Target, a SPOR domain-containing protein (possibly just one domain of it): MMVAVLMLAGCGAGEPDKPAKVQAPAVAQVAVPQWDVLVAEPKAVSDLTDRLIEHGFPSFVAVRDGKERVLLGPFNSRAEAEEKRAQLAMKMSYAASVVDHPQ

Starting binder, a 77-residue minibinder: SEELEKEIAELEEKYEKVVNEYWKKVQKIENEMESSEYYISEEEYKKRLKKVWRKYQRRIRRLVRKIKKLKKKLKNQ

The predicted pose of the binder on its target:
């Protein structure tokens, strides 16, 4: 009986197996726009990343426009990126800008 | 050249994998901070981030430098 196809529903259904919280580096192909905070300080990349980590700002290095750049992100909302830019300015006096994350 | 473009693509794939591994470990620290029953200080959080970054930083920087050099070479052809 149970067989009841019921599956329904209910169960297994269950939700997808995970709360879809974050896939920060893996961008799904579902056109979800993302933003980065591009650090604009004129310092060597290694100095920037060391200082950023020391102050609790995880960052990554990428090649953008032929240059090595340091970025925070990616963020799934522009507001979140702007909040991090503001924290960076307040805590470290580092200049930075919010930019689109390249797909 | 086609050979150079292929080499760049292979390096970018390696780069993406390494950065993804790094970022997953960063996210794990963030999740532990949120779910921990006990207070974890800002200092301890920073220490954990530094350990993860030190584990990955040389590989990431090496890949970035090589990709940058090859892209400059391609541009100058």
């Amino acid at each position: 009986m149970m067989v009841a196809v019921l599956m329904l529903a209910g169960c297994g259904a269950g939700e997808p197996d995970k709360p879809a919280k974050v896939q920060a580096p893996a961008v799904a192909q579902v056109a979800v726009p993302q933003w980065d905070v591009l650090v604009a300080e004129p310092k060597a990349v290694s100095d920037l990343t060391d200082r950023l980590i020391e102050h609790g700002f995880p960052s990554f290095v990428a090649v953008r426009d032929g240059k090595e750049r340091v970025l925070l992100g990616p963020f799934n909302s522009r507001a979140e990126a702007e909040e991090k830019r503001a924290q960076l300015a307040m805590k470290m006096s580092y200049a930075a800008s919010v930019v689109d994350h390249p797909q | 050249s086609e050979e150079l473009e292929k080499e760049i693509a292979e390096l970018e794939e390696k780069y993406e994998k390494v950065v993804n591994e790094y970022w997953k470990k960063v996210q794990k620290i963030e999740n532990e901070m949120e779910s921990s029953e006990y207070y974890i200080s800002e200092e301890e959080y920073k220490k954990r981030l530094k350990k993860v970054w030190r584990k990955y930083q040389r590989r990431i920087r090496r890949l970035v430098r090589k990709i940058k050099k090859l892209k400059k070479k391609l541009k100058n052809q």

The site spans a target helix running from Val45 to His55, a loop containing Gly56, Pro58 and Ser59, and a strand from Phe60 to Val63, with Glu68 and Pro74 nearby. The binder meets it with two helices. On the first, Tyr15 and Tyr22 hydrogen bond to the target's backbone. On the second, Leu49, Lys50 and Trp53 gather around the target's Ile53, while Val64 and Lys68 reach its strands.

Every structure and binding effect here is a prediction, and none of these binders has been made or tested.

## Round 1: Trp53His and Leu70Ala

Both mutations fall on the binder's second helix, where Trp53 rests against the target's Thr49 and Ile53, and Leu70 has no lasting contact. Predicted affinity is higher, and the pair enters the parent sequence, the best design so far.

His53 keeps both neighbours and adds a hydrogen bond to the target's Asp50. The binder also shifts, so that its Gln57 bonds to the backbone of target Ser59 and its Arg61 meets target Ser46. A smaller, polar ring plausibly suits this partly acidic patch, though Ala70 could contribute indirectly.

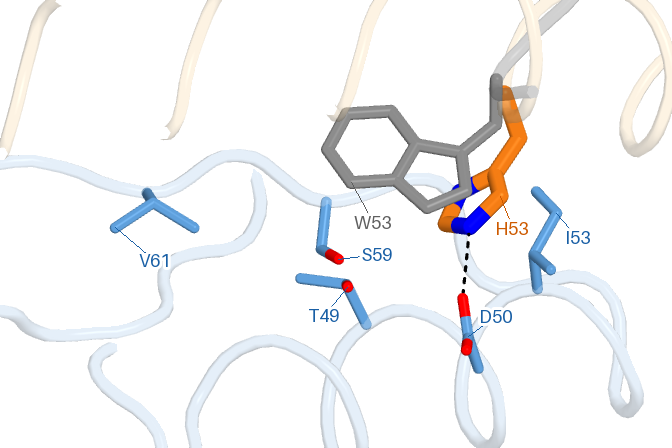
Trp53His near the target's Thr49, Asp50 and Ile53, with the old side chain in gray, the new one in orange and target residues in blue. Dashes in these pictures mark polar contacts in a single prediction; the discussion ignores those that don't recur across predictions.

## Round 2: Tyr22Gln

Tyr22, on the binder's first helix, hydrogen bonds to the backbone of the target's Ser59. With glutamine in its place, predicted binding is essentially unchanged, so the parent keeps tyrosine.

Gln22 makes the same bond, and binder Trp23 gains one to the backbone of target Pro74. A polar group that reaches Ser59 seems to matter more than the aromatic ring.

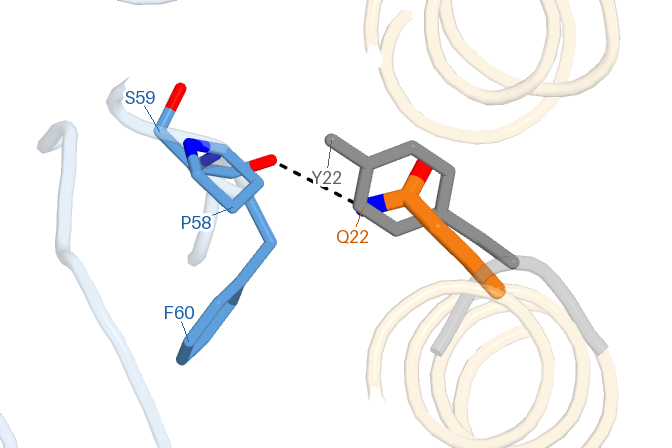
Tyr22Gln beside the target's Pro58, Ser59 and Phe60.

## Round 3: Leu49Asp and Arg61Lys

The binder's Leu49 nestles among the target's Ile53, Gly56 and Pro58, and its Arg61 touches target Ser46. The modelled interface deteriorates sharply, and the pair is dropped.

The binder sits in a different orientation, with Asp49 against target Pro42 and Lys61 only grazing Ala89, Met90 and Ser93. Burying a charge in a nonpolar patch is costly, which makes aspartate the likelier cause.

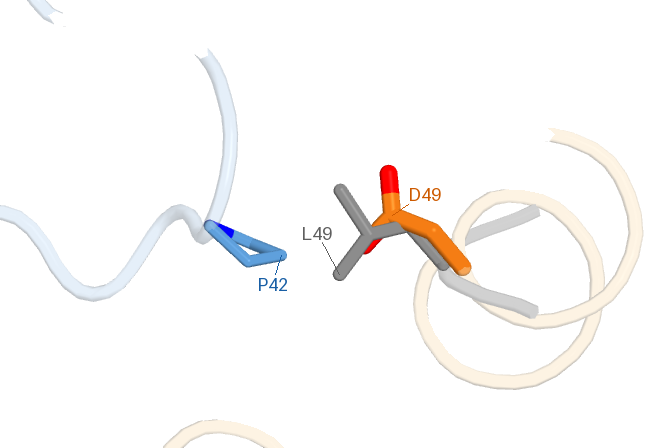
Leu49Asp with the target's Pro42, the old binder superimposed on the new pose.

## Round 4: Lys46Ala and Ile60Val

Two side chains on the second helix get shorter: Lys46, which lies against the target's His55, and Ile60, which just brushes target Val61. The predicted effect is negative, and neither is kept.

Ala46 has no stable partner, Val60 stays marginal, and binder Leu49 loses target Gly56. Less coverage at the end of the target helix may explain the decline.

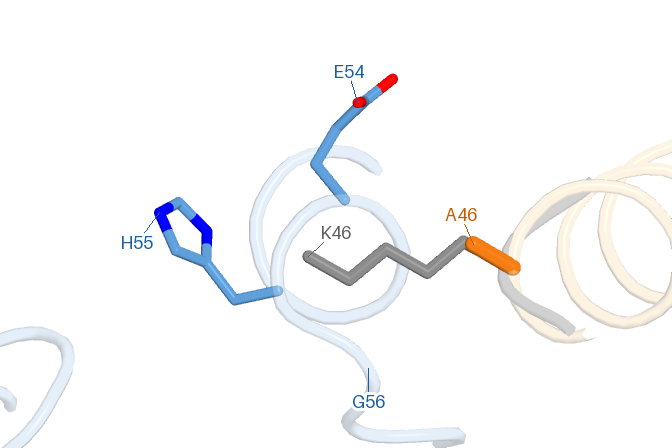
Lys46Ala near the target's Glu54, His55 and Gly56.

## Round 5: Tyr22Phe and Lys46Glu

This round removes the hydroxyl from binder Tyr22, the partner of target Ser59, and reverses the charge of Lys46, next to target His55. Predicted binding is greatly reduced, leaving the parent as it is.

No reliable placement of the binder emerges, so any explanation is tentative. Phenylalanine's side chain cannot make the Ser59 hydrogen bond, and glutamate could be repelled by the target's Glu54.

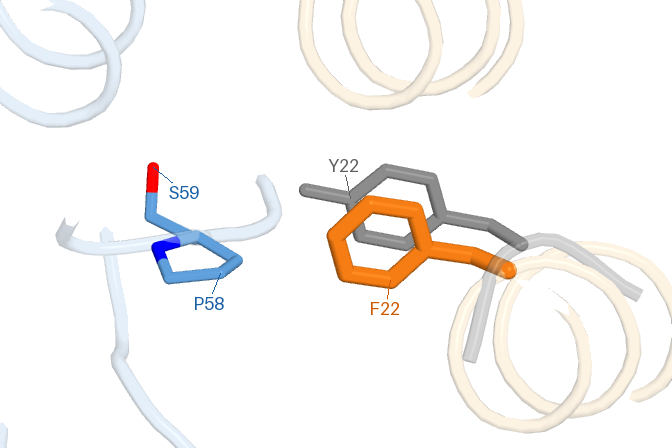
Tyr22Phe near the target's Pro58 and Ser59, with the variant overlaid on the parent's pose.

## Round 6: Tyr22Thr and Gln57His

Binder residues Tyr22 and Gln57 both hydrogen bond to the backbone of target Ser59, one from each helix. Replacing them together is predicted to destabilize the complex severely, and the variant is set aside.

Thr22 loses touch with the target, and His57 leans on target Thr49. Binder Arg61 finds a salt bridge to target Glu68, but the one between binder Lys50 and target Glu54 disappears. Threonine is probably too short to do what tyrosine and glutamine can at position 22, although histidine may share the blame.

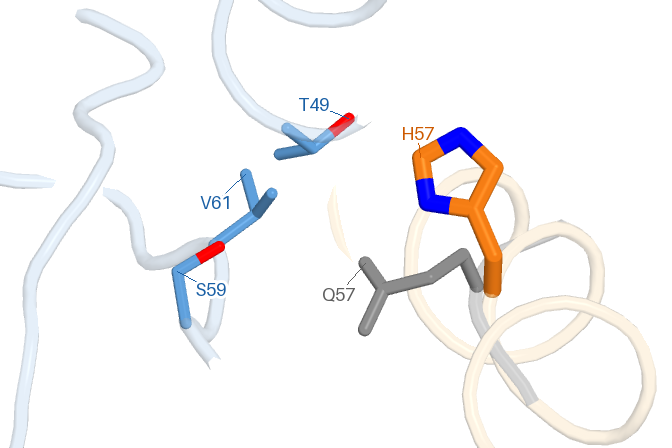
Gln57His among the target's Thr49, Ser59 and Val61.

## Round 7: Trp23Met and Arg61Glu

Trp23, on the first helix, covers the target's Pro58, Gly73 and Pro74, while Arg61, on the second, touches target Ser46. The modelled interface improves, and both mutations are carried forward.

Met23 settles against target Phe60 and Pro74, and Glu61 keeps the Ser46 contact. Binder Gln57 trades its Ser59 bond for contact with target Thr49. Flexible methionine may fit its nonpolar neighbours better, and a negative charge may suit the start of the target helix, where backbone NH groups are typically exposed. Their contributions cannot be separated.

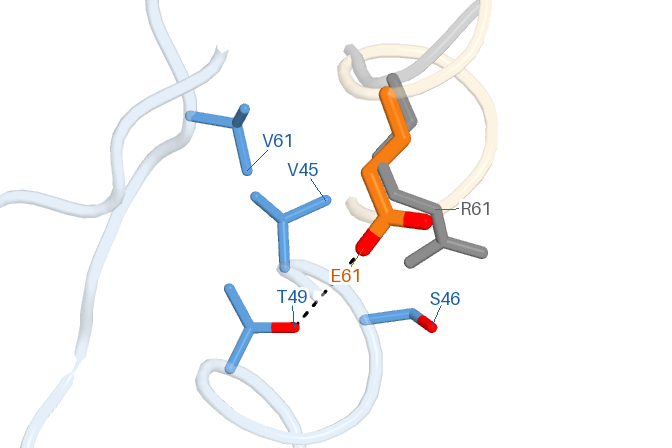
Arg61Glu with the target's Val45, Ser46, Thr49 and Val61.

## Round 8: Lys50His and Gln57Thr

The binder's Lys50 lies along the target's Ile53 and Glu54, forming a salt bridge with the latter, and its Gln57 touches target Thr49. The predicted effect is strongly negative, so both original residues stay.

The variant's position on the target is too uncertain for contacts to be read. Mostly neutral histidine would be a poor salt-bridge partner, and threonine is short and less comfortable in a helix, so either could be responsible.

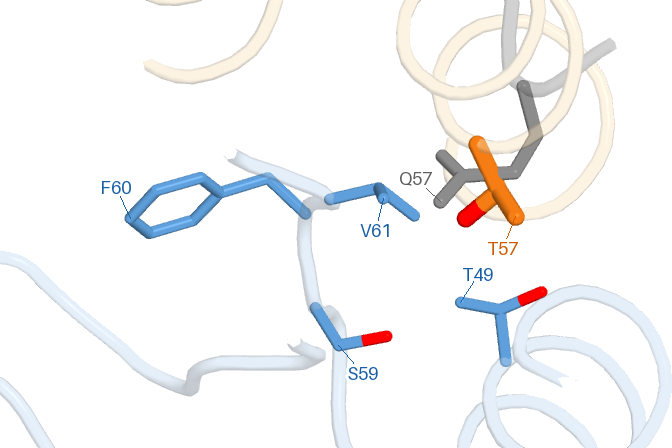
Gln57Thr near the target's Thr49, Ser59 and Val61, with the variant placed in the parent's pose.

## Round 9: Gln57Arg and Ile60Tyr

Larger side chains replace binder Gln57, beside target Thr49, and Ile60, at the fringe of target Val61. Predicted affinity is lower, and the parent stands.

Arg57 forms a salt bridge with target Asp50, and Tyr60 contacts target Phe60 and Val61. However, binder Glu61 loses target Ser46, and binder Val64 loses target Ala62. The extra bulk may make its new contacts by displacing existing ones.

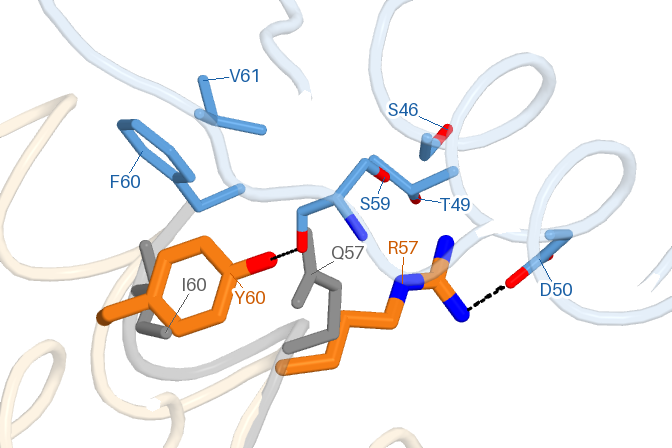
Gln57Arg and Ile60Tyr with the target's Asp50, Phe60, Val61 and their neighbours.

## Round 10: Leu49Phe

The binder's Leu49, seated among target Ile53, Gly56 and Pro58, becomes aromatic. Predicted binding is reduced, and leucine is retained.

Phe49 still touches Ile53 and Pro58 but misses Gly56. Being hydrophobic is apparently not enough here, and a branched side chain probably follows this surface better than a flat ring.

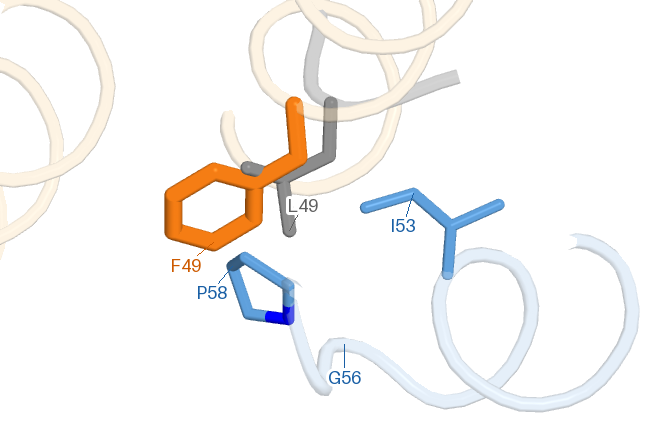
Leu49Phe against the target's Ile53, Gly56 and Pro58.

## Round 11: Leu49Phe and Glu61Asn

The same replacement of Leu49 now comes with a mutation of binder Glu61, which touches target Ser46. The modelled interface deteriorates badly, and neither is adopted.

Phe49 again misses Gly56. Asn61 leaves Ser46 and only skims target Val61, and binder Val64 loses target Ala62, outweighing, it seems, a new salt bridge from binder Lys68 to target Glu68. Since phenylalanine alone costs less, glutamate's length or charge probably matters at position 61.

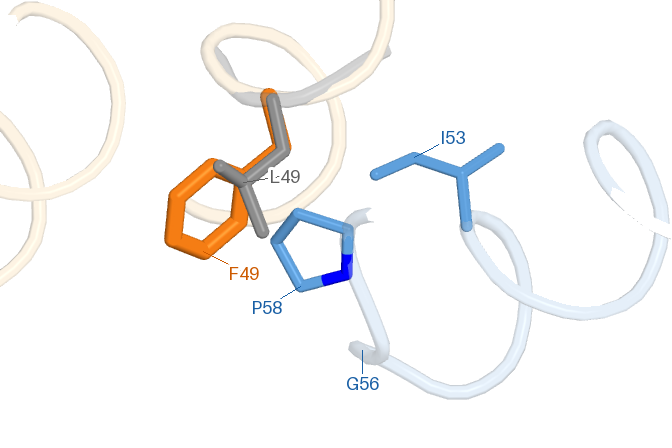
Leu49Phe in the double mutant, with the target's Ile53, Gly56 and Pro58.

## Round 12: Lys68Asn

Toward the end of the binder's second helix, Lys68 lies against the target's Glu68. Asparagine is predicted to stabilize the complex, and it joins the parent sequence.

Asn68 contacts target Val63 and hydrogen bonds to the backbone of Gly66. Binder Arg65 takes over the contact with Glu68, while Tyr15 loses target Ala62. A short amide probably fits this turn between the target's strands better than a long, mobile lysine.

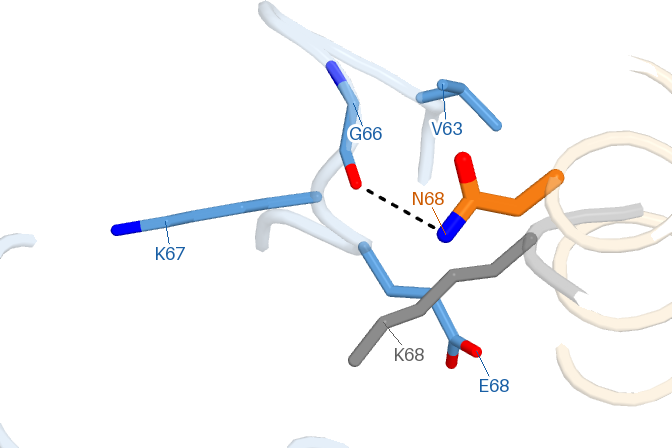
Lys68Asn beside the target's Val63, Gly66, Lys67 and Glu68.

## Round 13: Gln57Lys and Lys66Gln

In the new parent, binder Gln57 touches target Thr49 and once more bonds to the Ser59 backbone, whereas Lys66 has no lasting contact. Predicted affinity stays about level, and the parent is kept.

Lys57 hydrogen bonds to target Ser46 and forms a salt bridge with Asp50, while Gln66 remains uninvolved. In exchange, binder Arg58 loses its own bridge to Asp50, and Glu61 loses target Val45 and a hydrogen bond to Thr49. Gains and losses appear to cancel.

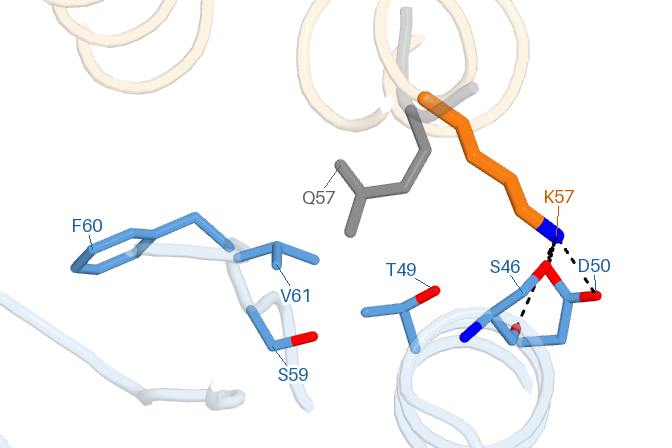
Gln57Lys with the target's Ser46, Thr49, Asp50 and Ser59.

## Round 14: Tyr15Leu and Lys46Arg

The binder's Tyr15 hydrogen bonds to the backbone of target Val61, and its Lys46 touches target His55 and Gly56. With both replaced, predicted affinity is much lower, and the pair is discarded.

Leu15 makes only glancing contact with Val61, and Arg46 keeps His55 but not Gly56. Binder Arg58 and Glu61 also lose their polar links to the target helix. The missing tyrosine hydroxyl is a likely cause, though arginine is not examined alone.

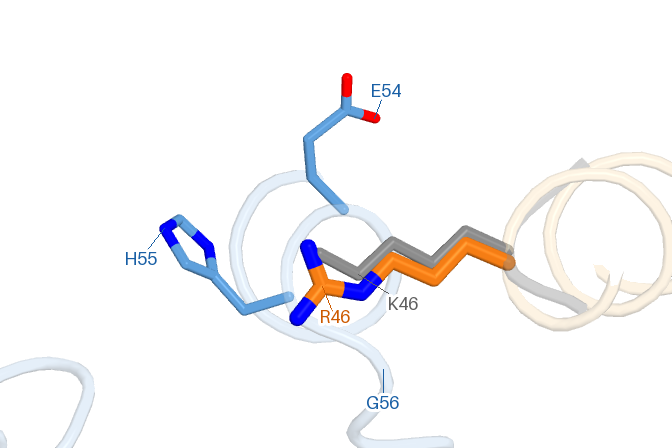
Lys46Arg near the target's Glu54, His55 and Gly56.

## Round 15: Gln27Glu and Ile60Phe

Gln27, on the binder's first helix, has no regular target partner, and Ile60 lightly touches target Val61. The predicted effect is large and negative, so the parent is unchanged.

Glu27 stays out of contact, and Phe60 meets the target's own Phe60. Binder Glu61 loses its bond to target Thr49, and Arg65 loses target Glu68. As with tyrosine, a ring at position 60 may unsettle its neighbours, but these contacts do not fully explain so large a drop.

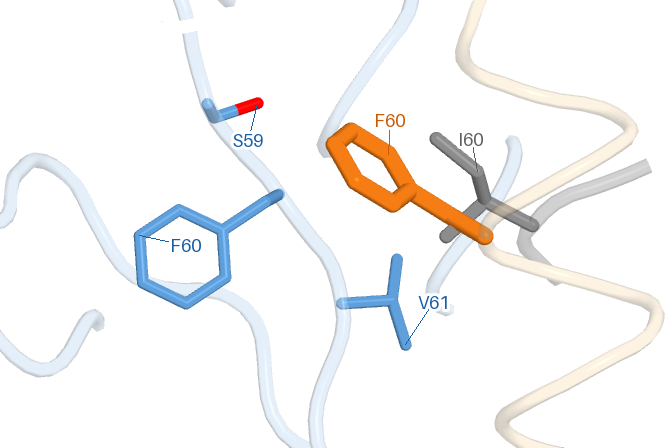
Ile60Phe facing the target's Ser59, Phe60 and Val61.

## Round 16: Tyr15Ile and Val26Trp

Both mutations are on the first helix, where Tyr15 bonds to the target's Val61 backbone and Val26 rests on target Pro58. Predicted binding falls steeply, and neither is carried forward.

The modelled binder has no dependable position. Isoleucine, like leucine, has no hydroxyl to offer Val61, and tryptophan may be too large for valine's space, but both explanations are conjecture.

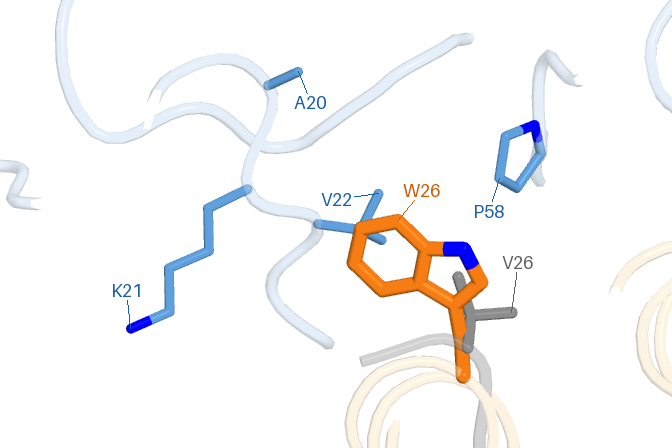
Val26Trp near the target's Ala20, Lys21, Val22 and Pro58, with the variant superimposed on the parent's pose.

## Round 17: Gln57Lys

Binder Gln57, the partner of target Thr49 and Ser59, now becomes lysine on its own. The modelled interface is about as good as before, and glutamine stays.

Lys57 again engages target Ser46 and Asp50 at the expense of contacts from binder Arg58 and Glu61. The exchange in round 13 thus comes from this mutation, and Lys66Gln appears to add little.

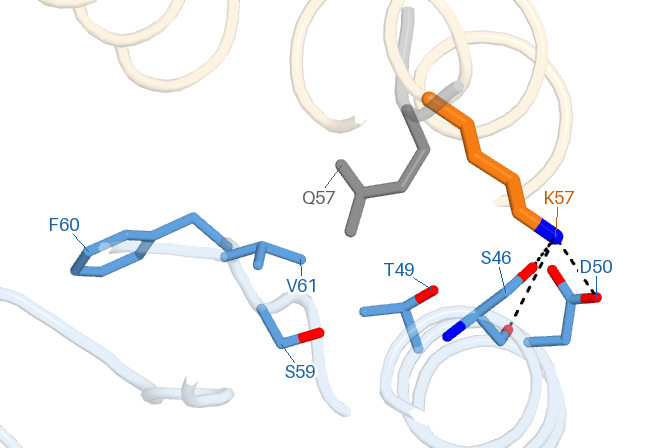
Gln57Lys as a single mutation, with the target's Ser46, Thr49, Asp50 and Ser59.

## Round 18: Asn31Arg and Gln57Asn

Asn31, on the binder's first helix, makes no sustained contact, while Gln57 reaches target Thr49 and Ser59. The pair is predicted to destabilize the complex and is left behind.

Arg31 finds no partner, and Asn57 only brushes target Thr49 and Asp50. Despite some new contacts elsewhere, binder Arg65 and Asn68 lose target Glu68 and Val63, respectively. Asparagine is probably too short to match the polar contacts of glutamine or lysine.

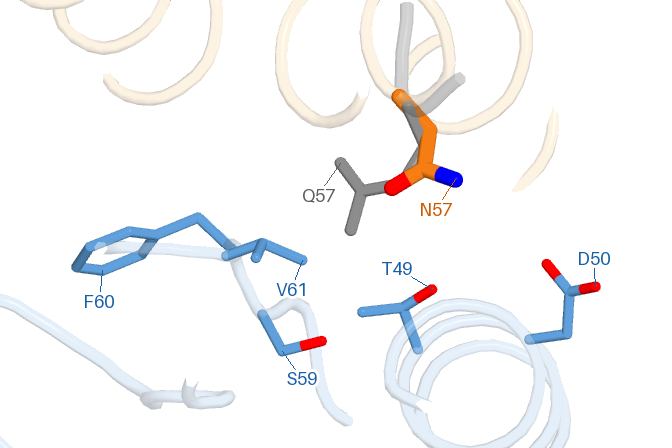
Gln57Asn near the target's Thr49, Asp50 and Ser59.

## Round 19: Arg48Lys

Arg48 sits on the binder's second helix without a persistent target contact. Swapping it for lysine makes no appreciable difference to predicted binding, and the parent keeps arginine.

Lys48 is equally uninvolved, as one might expect from a mutation that preserves charge away from the interface.

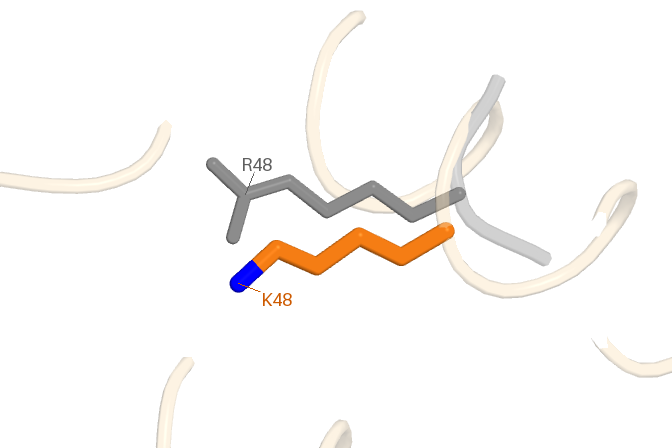
Arg48Lys, with no target residue close enough to be drawn.

## The resulting design

The best design overall is the parent from round 12: SEELEKEIAELEEKYEKVVNEYMKKVQKIENEMESSEYYISEEEYKKRLKKVHRKYQRRIERLVRKINKAKKKLKNQ

It carries Trp23Met, Trp53His, Arg61Glu, Lys68Asn and Leu70Ala. Its predicted binding is greatly improved over the start, and its interface is modelled with confidence.

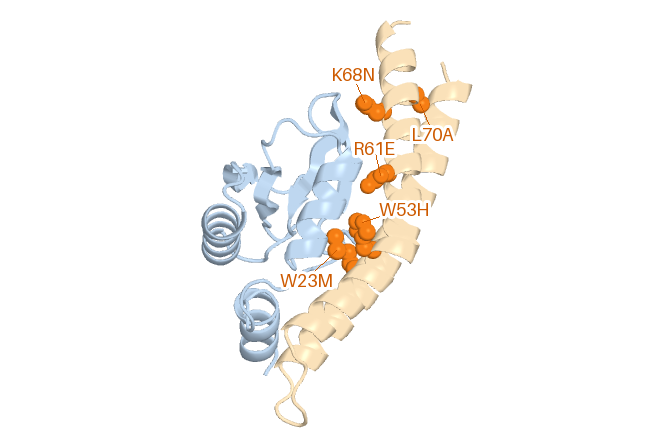
The final complex, with the target in pale blue, the binder in pale orange and side chains that differ from the start as orange spheres.

## What this target wants

The predictions favor polar side chains that reach the target's exposed backbone: binder Tyr15 to Val61, Tyr22 to Ser59, and Asn68 to Gly66. Glutamine serves about as well at position 22.

They also favor moderately sized nonpolar residues, with binder Leu49 on the patch formed by target Ile53, Gly56 and Pro58, Val26 on Pro58, Met23 on Phe60 and Pro74, and Val64 on Val61 and Ala62.

Along the target helix, the favored arrangement is polar and charged. Binder Lys46 covers target His55, Lys50 pairs with Glu54, His53 and Arg58 engage Asp50, and Glu61 bonds to Thr49. Position 57 does best with a long, slender polar residue, either glutamine or lysine.

The predictions argue against a ring or a negative charge at binder position 49, rings at 60, short side chains at 22 or 57, and nonpolar replacements for Tyr15. Most of these warnings come from paired mutations, so they are less certain than the evidence against Leu49Phe. On this surface, a new contact is worth judging together with the ones it displaces.